# Editing a minibinder against cytochrome c

The binder covered a patch of an Alteromonadaceae cytochrome c where a helix runs into a loop. Small and nonpolar side chains make up much of this surface, with a positively charged lysine and arginine beside them.

Target sequence: MKSFTQSLAKCTLVAALLGASSITVAAEMSVKQAKSAVEFRQSIFQLLKSNIGPLGAMAKGRIPMNEAVIETNAIRMEQLSFMITDYFKADTRGTGVKSGSLDKIWEDQAGFAQKAQDLSTASAALLATVKAKDTANYKSAIGAVGKTCKACHDDYKAD

Starting binder, 79 residues: MIKLSKELLEEKKEKYKEDFIGIDEWSMDLDNQFADVAIDLLKEQGGDPSSEEEIDKYMDVLYELYKTGQFINIKDYQQ

Predicted starting complex, target first:
């Protein structure tokens, strides 16, 4: 049956190409995964910066307190902080990809996770403060969020 | 405390006027432009441009002047 023989040859060719491509792509994707991991980590911190910046300006008296912005950004920062440890699970130190992160993250993952939790806790406390309309404590609650950012940077970010 | 002469403020207003064009409300871009002016003023007065605390002192002065219309009025630069 000529059709069966031709079908067998086509299947063999496809399998060989897929096998070779899979091996090559997997090796290259490991390097590309490290670059992507660093980019996603940087993106999380850029989004955190974008959300804390206006609140810091409010706390410093540079712009008026805006309860809607405080509420929105506290929610965002809490969710972003939950993402931190997941995006730092892959250790990228041996890949040659540049990072602003210290080796201490990989040597003390429990301490790093605690700093992310501290940010989540402070963000949730800020959210509760604004929902209660506890205006006397807006500045200090924003300040507490900022302190968790600084504490993580002091321990885990390169100079 | 930090006191800035009217002459110095007008000098910096002219020097940085292009950086404020198109800004019609507060944003982090406006805050960053004020930081550039603050660092310039800080350096001119002999301060440490790497000191976040000294920069913040100048930022507070610039923001007070902004709130009272004595430095940059964003609406003056709307196109």
């Amino acid at each position: 049956m000529k059709s069966f023989t031709q079908s067998l040859a086509k299947c063999t060719l496809v399998a060989a190409l897929l096998g070779a491509s899979s091996i090559t792509v997997a090796a290259e994707m490991s390097v590309k995964q490290a670059k992507s991991a660093v980019e996603f980590r940087q993106s999380i911190f850029q989004l955190l910066k974008s959300n804390i910046g206006p609140l810091g300006a409010m706390a410093k008296g540079r712009i008026p307190m805006n309860e809607a912005v405080i509420e929105t950004n506290a929610i965002r920062m809490e969710q972003l902080s939950f993402m931190i440890t997941d995006y730092f699970k892959a250790d990228t130190r041996g890949t040659g990809v540049k990072s602003g992160s210290l080796d201490k993250i990989w040597e003390d993952q429990a301490g790093f996770a605690q700093k992310a939790q501290d940010l989540s806790t402070a963000s949730a406390a800020l959210l509760a403060t604004v929902k209660a309309k506890d205006t006397a404590n807006y500045k200090s609650a924003i300040g507490a969020v900022g302190k968790t950012c600084k504490a993580c940077h002091d321990d885990y970010k390169a100079d | 405390m930090i006191k800035l002469s009217k002459e110095l403020l007008e000098e910096k207003k002219e020097k940085y006027k292009e950086d404020f064009i198109g800004i019609d409300e507060w944003s982090m871009d406006l805050d960053n432009q004020f930081a550039d002016v603050a660092i310039d003023l800080l350096k001119e007065q002999g301060g440490d441009p790497s000191s976040e605390e000294e920069i913040d002192k100048y930022m507070d002065v610039l923001y007070e002047l902004y709130k009272t219309g004595q430095f940059i009025n964003i609406k003056d630069y709307q196109q």

All structures and binding effects were predicted by computer rather than measured. Each variant was compared with the parent sequence, the best design up to that point, and every edit was in the binder.

Initially, the binder's loop residue Trp26 lay against target Pro54, Ala57 and Ile63, while Met28 in helix 2 covered target Gly53 and Pro54. Helix 3 faced target Arg62, meeting it with Asp56, Met59, Asp60, Tyr63 and Lys67.

## Aspartate 31 to glutamate, methionine 59 to tyrosine, tyrosine 63 to phenylalanine

I would call this variant a heavy loser for predicted binding. Met59 and Tyr63 had packed against target Arg62, which Asp31 only grazed. A bulky ring at 59 may have crowded that arginine, but no reliable complex emerged to test the idea.

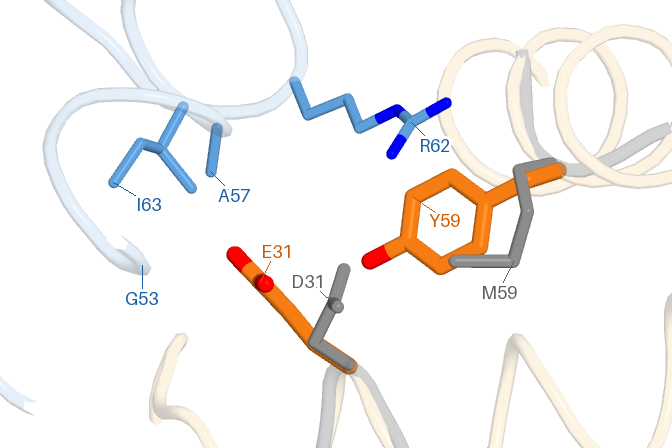
Aspartate 31 to glutamate and methionine 59 to tyrosine, overlaid on the parent's pose near target Ala57, Arg62 and Ile63, with old side chains gray, new ones orange and target residues blue. Each close-up shows one of several predicted models, with close polar atoms joined by dashes; the description keeps to bonds found in a majority of the models.

## Aspartate 31 to asparagine, tyrosine 63 to glutamine, lysine 67 to arginine

With these edits, the binder was predicted to bind less tightly, and its placement became uncertain. Lys67 had hydrogen-bonded to the backbone of target Gly61, as arginine also could. Losing the Tyr63 ring beside target Arg62 seemed the likelier cost.

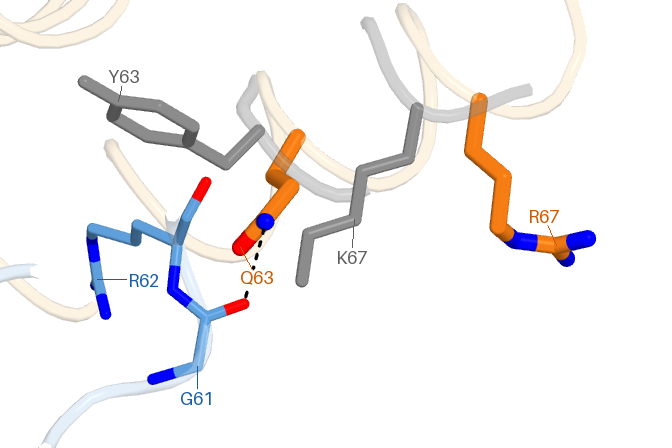
Tyrosine 63 to glutamine and lysine 67 to arginine, beside target Gly61 and Arg62.

## Glutamine 33 to isoleucine

This variant was predicted to associate more readily and became the parent sequence. Neither residue at this helix 2 position held a steady target contact, so the effect was presumably indirect.

The binder shifted on the surface. Trp26 left target Pro54 and Ala57, gaining contact with Met58 and a hydrogen bond to the Pro64 backbone. Binder Met28 also left target Pro54, while Glu25 settled against target Ile63.

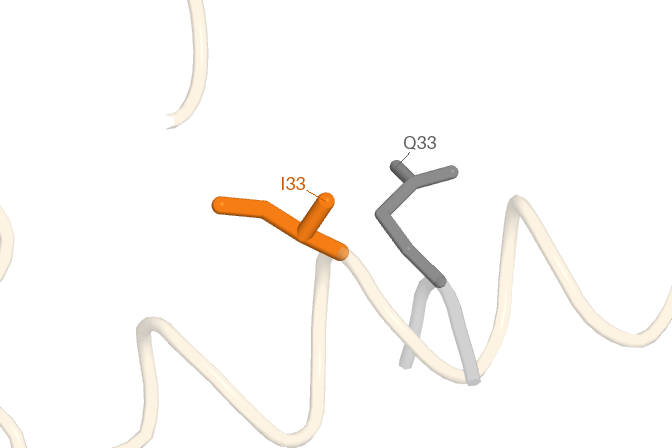
Glutamine 33 to isoleucine, with no target residue close enough to draw.

## Tyrosine 66 to glutamine

This edit greatly weakened predicted binding. Tyr66, in helix 3, had only brushed target Arg62, and glutamine made no lasting contact. Elsewhere, Glu25 lost target Ile63 and Met28 lost target Gly53, although other contacts formed. The ring may have supported the binder's own structure.

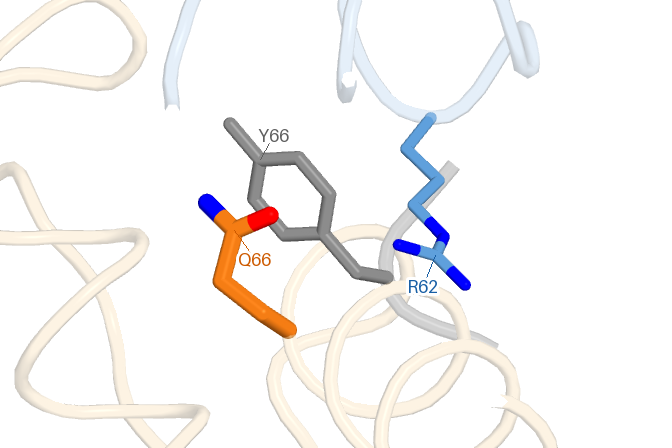
Tyrosine 66 to glutamine, near target Arg62.

## Leucine 30 to phenylalanine, aspartate 56 to glutamate, tyrosine 63 to phenylalanine

I would count this variant a loser for predicted binding. Phe30 packed against target Ile63, which leucine had scarcely reached. Glu56 kept the salt bridges to target Lys60 and Arg62, and Phe63 stayed against Arg62. However, Met28 lost target Gly53, suggesting that added bulk disturbed the fit nearby.

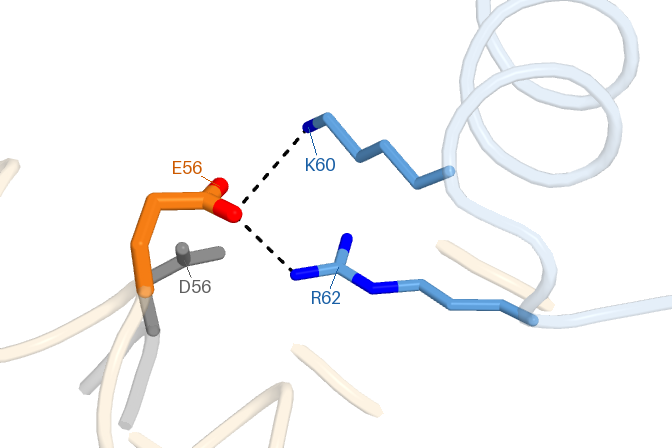
Aspartate 56 to glutamate, with target Lys60 and Arg62.

## Aspartate 56 to glutamine, aspartate 60 to alanine, tyrosine 66 to aspartate

With these edits, the binder was expected to bind far less tightly, and it found no dependable pose. Asp56 had paired with target Lys60 and Arg62, and Asp60 with Arg62. Neutral replacements cannot form those salt bridges, though removing Tyr66 could also have contributed.

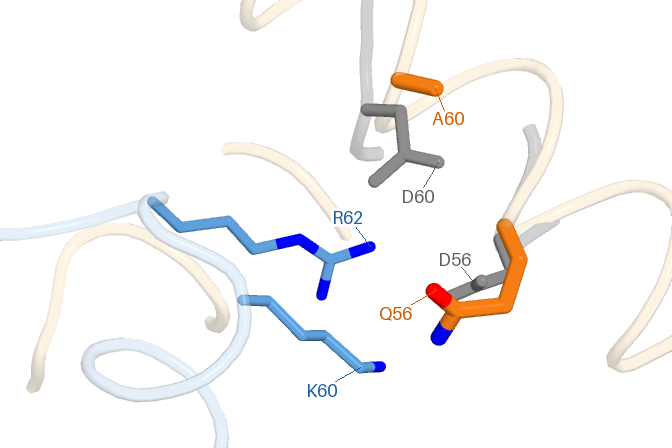
Aspartate 56 to glutamine and aspartate 60 to alanine, overlaid on the parent's pose beside target Lys60 and Arg62.

## Tyrosine 63 to isoleucine

This variant was predicted to associate much less readily, with no convincing placement. Tyrosine offers a flat face against which an arginine can lie, whereas isoleucine is shorter and branched. This lone edit suggested that nonpolar character was insufficient beside target Arg62.

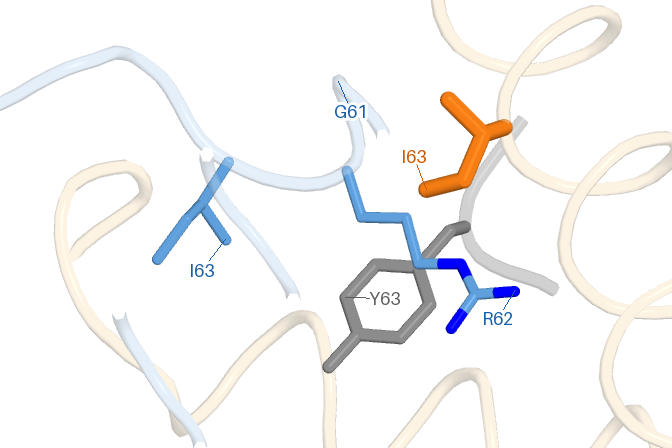
Tyrosine 63 to isoleucine, near target Gly61, Arg62 and Ile63.

## Tryptophan 26 to phenylalanine, methionine 28 to asparagine, tyrosine 63 to tryptophan

These edits sharply weakened predicted binding and left the pose unresolved. Phenylalanine lacked a donor for the hydrogen bond to target Pro64, asparagine shortened the side chain covering target Ser50 and Gly53, and tryptophan enlarged the ring beside target Arg62. Any of these could have been responsible.

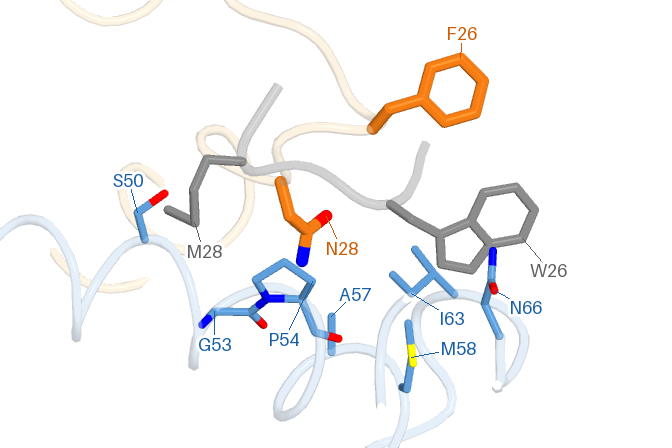
Tryptophan 26 to phenylalanine and methionine 28 to asparagine, near target Ser50, Gly53, Met58 and Ile63.

## Tryptophan 26 to tyrosine, tyrosine 63 to phenylalanine, lysine 67 to arginine

I would call this variant a winner for predicted binding, and it became the parent sequence. Like tryptophan, Tyr26 packed against target Met58, Ile63, Pro64, Asn66 and Val69 and hydrogen-bonded to the Pro64 backbone. Phe63 still lay against target Arg62, and Arg67 kept the bond to target Gly61. The unchanged contacts did not explain the gain.

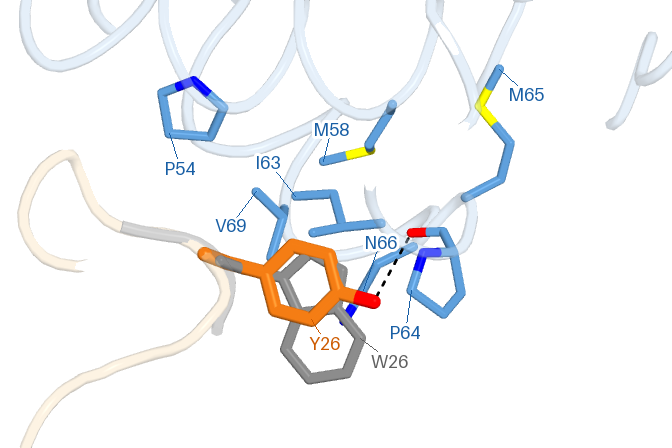
Tryptophan 26 to tyrosine, among target Met58, Ile63, Pro64, Asn66 and Val69.

## Aspartate 31 to glutamine, phenylalanine 63 to tyrosine, threonine 68 to glutamate

With these edits, the binder was predicted to bind more tightly, and all three were carried forward. Asp31 had barely reached target Ala57, but the longer Gln31 packed against target Gly53 and hydrogen-bonded to its backbone. Glycine leaves its backbone accessible, which plausibly suited an amide.

The restored Tyr63 touched both target Arg62 and Ile63, while position 68 in helix 3 remained without steady contact. No edit could be credited alone.

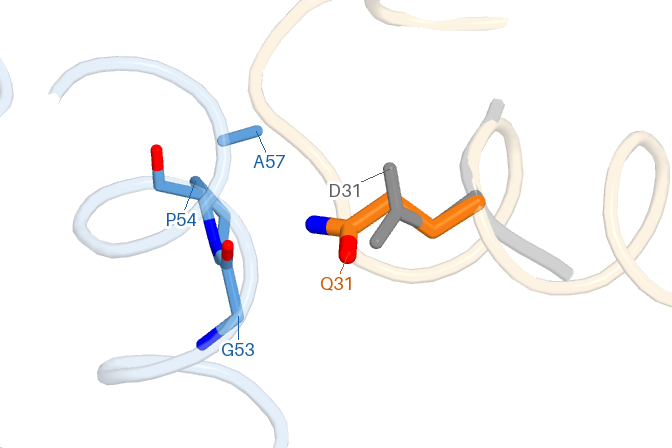
Aspartate 31 to glutamine, beside target Gly53, Pro54 and Ala57.

## Methionine 28 to histidine, aspartate 56 to tyrosine, tyrosine 63 to aspartate

This variant was predicted to associate far less readily, and no credible complex formed. The edits removed the methionine over target Ser50 and Gly53, the acid paired with target Lys60 and Arg62, and the ring against Arg62. Moving the negative charge to position 63 evidently did not compensate.

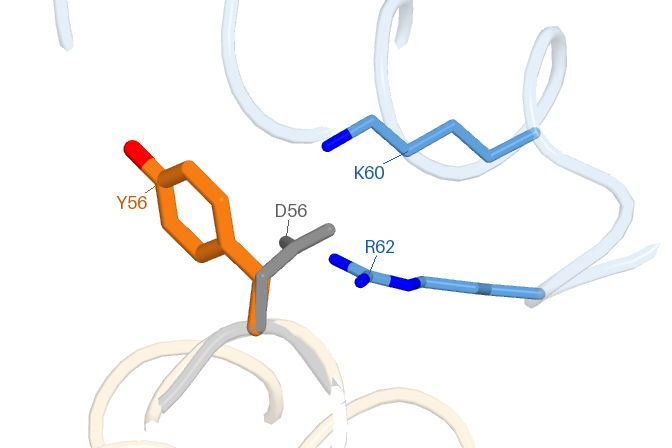
Aspartate 56 to tyrosine, overlaid on the parent's pose beside target Lys60 and Arg62.

## Tyrosine 26 to tryptophan, isoleucine 33 to alanine, arginine 67 to lysine

These edits weakened predicted binding. Trp26 kept tyrosine's contacts, Ala33 stayed clear of the target, and Lys67 retained the bond to target Gly61 while also touching Arg62. However, Asp56 lost a backbone hydrogen bond with target Arg62, and Tyr63 lost target Ile63, suggesting that helix 3 sat less snugly.

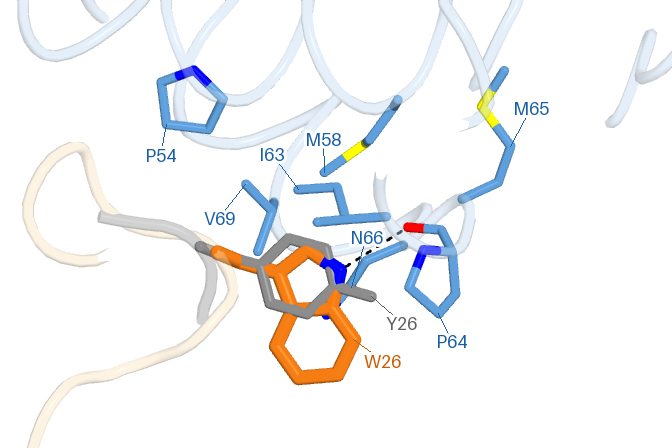
Tyrosine 26 to tryptophan, among target Met58, Ile63, Pro64 and Val69.

## Tyrosine 26 to tryptophan, glutamine 31 to aspartate, arginine 67 to lysine

I would judge this variant a loser for predicted binding. Asp31 gave up glutamine's hold on target Gly53, and Trp26 kept its hydrogen bond but packed less extensively. Lys67 still bonded to target Gly61. Asp56 and Tyr63 lost the same contacts as in the preceding variant, hinting that Arg67 helped to seat helix 3, although both variants also changed position 26.

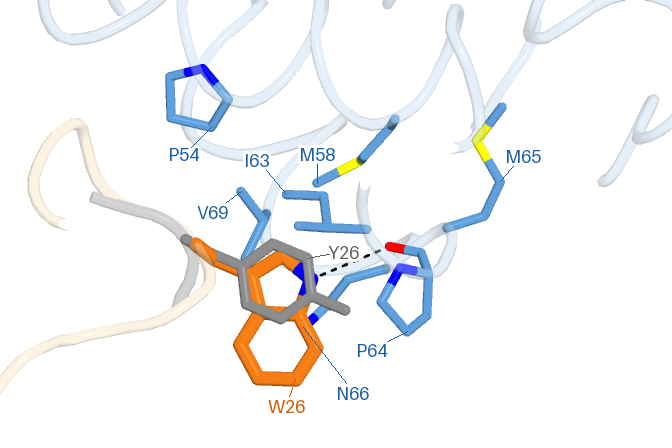
Tyrosine 26 to tryptophan, with target Met58, Asn66 and Val69.

## Aspartate 56 to glycine, aspartate 60 to histidine, tyrosine 63 to glutamate

With these edits, the binder was expected to bind much less tightly, and its position became unreliable. Both salt-bridging aspartates and the ring against target Arg62 were gone, and glycine may also have loosened helix 3. Once more, an acid at 63 was no rescue.

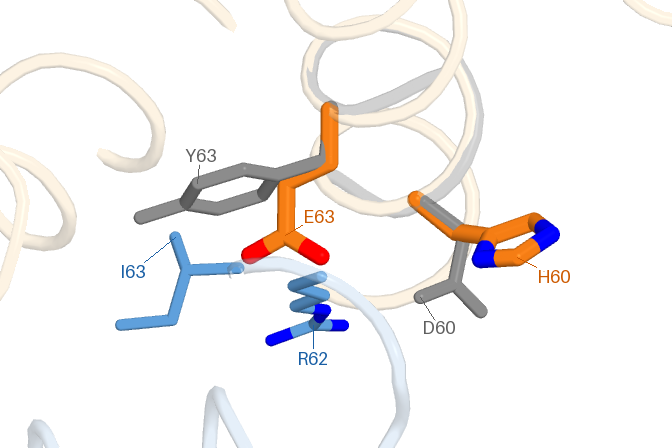
Tyrosine 63 to glutamate and aspartate 60 to histidine, overlaid on the parent's pose near target Arg62 and Ile63.

## Tyrosine 26 to tryptophan

This variant was predicted to associate less readily than the parent sequence. Both rings touched the same target residues and hydrogen-bonded to target Pro64. The single edit nevertheless isolated a preference for tyrosine, perhaps because its smaller ring fitted better or its hydroxyl bonded at a better angle.

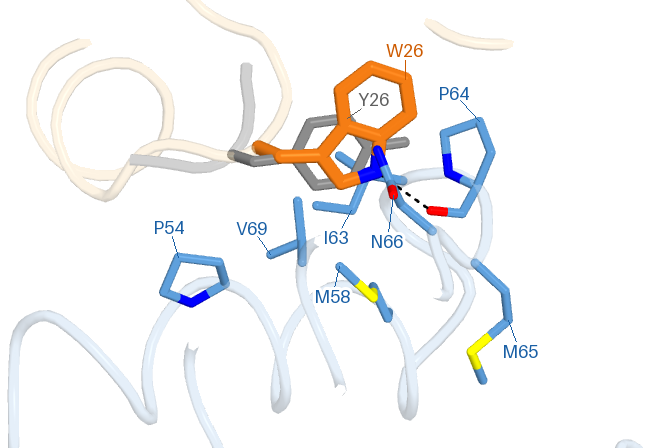
Tyrosine 26 to tryptophan, near target Met58, Pro64 and Asn66.

## Glutamate 25 to histidine, glutamine 31 to asparagine, tyrosine 63 to phenylalanine

These edits greatly weakened predicted binding. His25, in the loop, scarcely reached target Ile63, where glutamate had packed. Asn31, one carbon shorter than glutamine, touched target Gly53 without the hydrogen bond, and Met28 lost that glycine. Phe63 kept tyrosine's contacts, so the cost probably lay at positions 25 and 31.

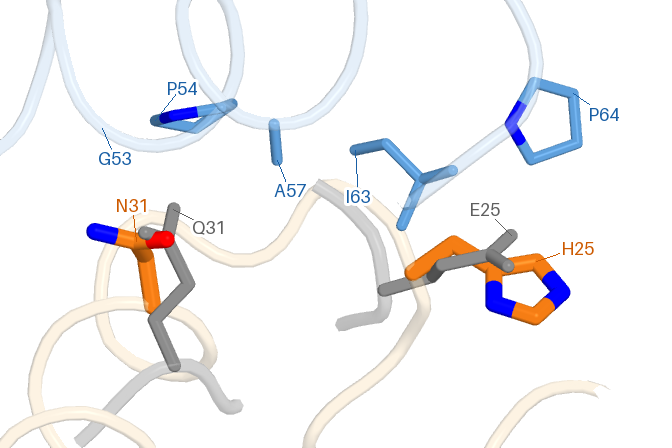
Glutamine 31 to asparagine and glutamate 25 to histidine, near target Gly53, Ala57 and Ile63.

## Tyrosine 26 to phenylalanine, methionine 28 to threonine, glutamine 31 to methionine

I would call this variant a heavy loser for predicted binding. Phe26 and Met31 preserved the packing but lost the hydrogen bonds to target Pro64 and Gly53, respectively. Thr28 kept target Ser50 and exchanged Gly53 for Pro54. Packing alone seemed insufficient, though the effects could not be separated.

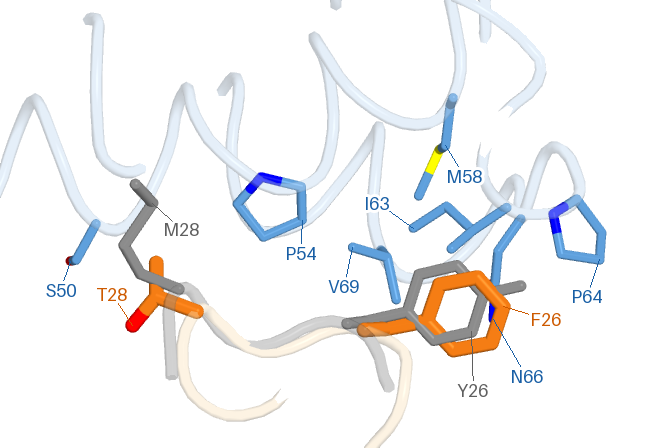
Tyrosine 26 to phenylalanine and methionine 28 to threonine, near target Ser50, Pro54, Met58 and Pro64.

## Glutamate 25 to glutamine, methionine 59 to arginine, aspartate 60 to alanine

With these edits, the binder was predicted to bind far less tightly, and no trustworthy pose remained. Glu25 had rested on target Ile63. Ala60 could not salt-bridge to target Arg62, and Arg59 put a positive charge where methionine had grazed that arginine, probably adding repulsion.

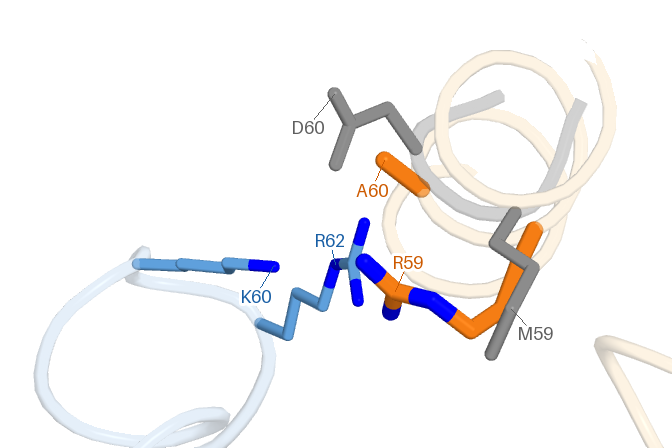
Methionine 59 to arginine and aspartate 60 to alanine, overlaid on the parent's pose beside target Lys60 and Arg62.

## The final design and what the target favored

The best design carried tryptophan 26 to tyrosine, aspartate 31 to glutamine, glutamine 33 to isoleucine, lysine 67 to arginine and threonine 68 to glutamate. It was predicted to bind far better than the starting binder, through a confidently modelled interface.

Final sequence: MIKLSKELLEEKKEKYKEDFIGIDEYSMDLQNIFADVAIDLLKEQGGDPSSEEEIDKYMDVLYELYREGQFINIKDYQQ

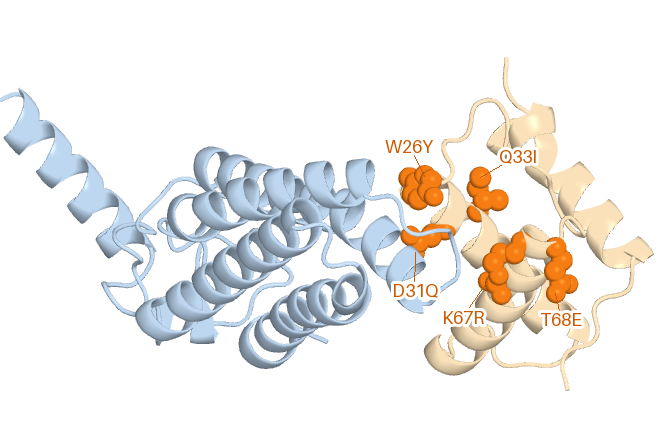
The final complex, with the target pale blue, the binder pale orange and side chains that differ from the start as orange spheres.

The predictions favored a ring that could donate a hydrogen bond at binder position 26, preferably tyrosine, lying among target Met58, Ile63, Pro64, Asn66 and Val69. Nearby, they favored Glu25 against target Ile63, methionine at 28 over target Ser50 and Gly53, and an amide long enough to reach the Gly53 backbone from position 31.

Around target Lys60 and Arg62, they favored acids at binder positions 56 and 60 and tyrosine at 63, where phenylalanine could be tolerated. Arg67 supplied a donor for the target Gly61 backbone. Ile33 and Tyr66 also mattered, despite little or no direct contact.

The changes to avoid, on these predictions, were removing the acids or the ring facing target Arg62, placing a positive charge beside it, and giving up the hydrogen bonds to the target's backbone. Much of that evidence came from combined edits, so it spoke more firmly for groups of contacts than for any one residue.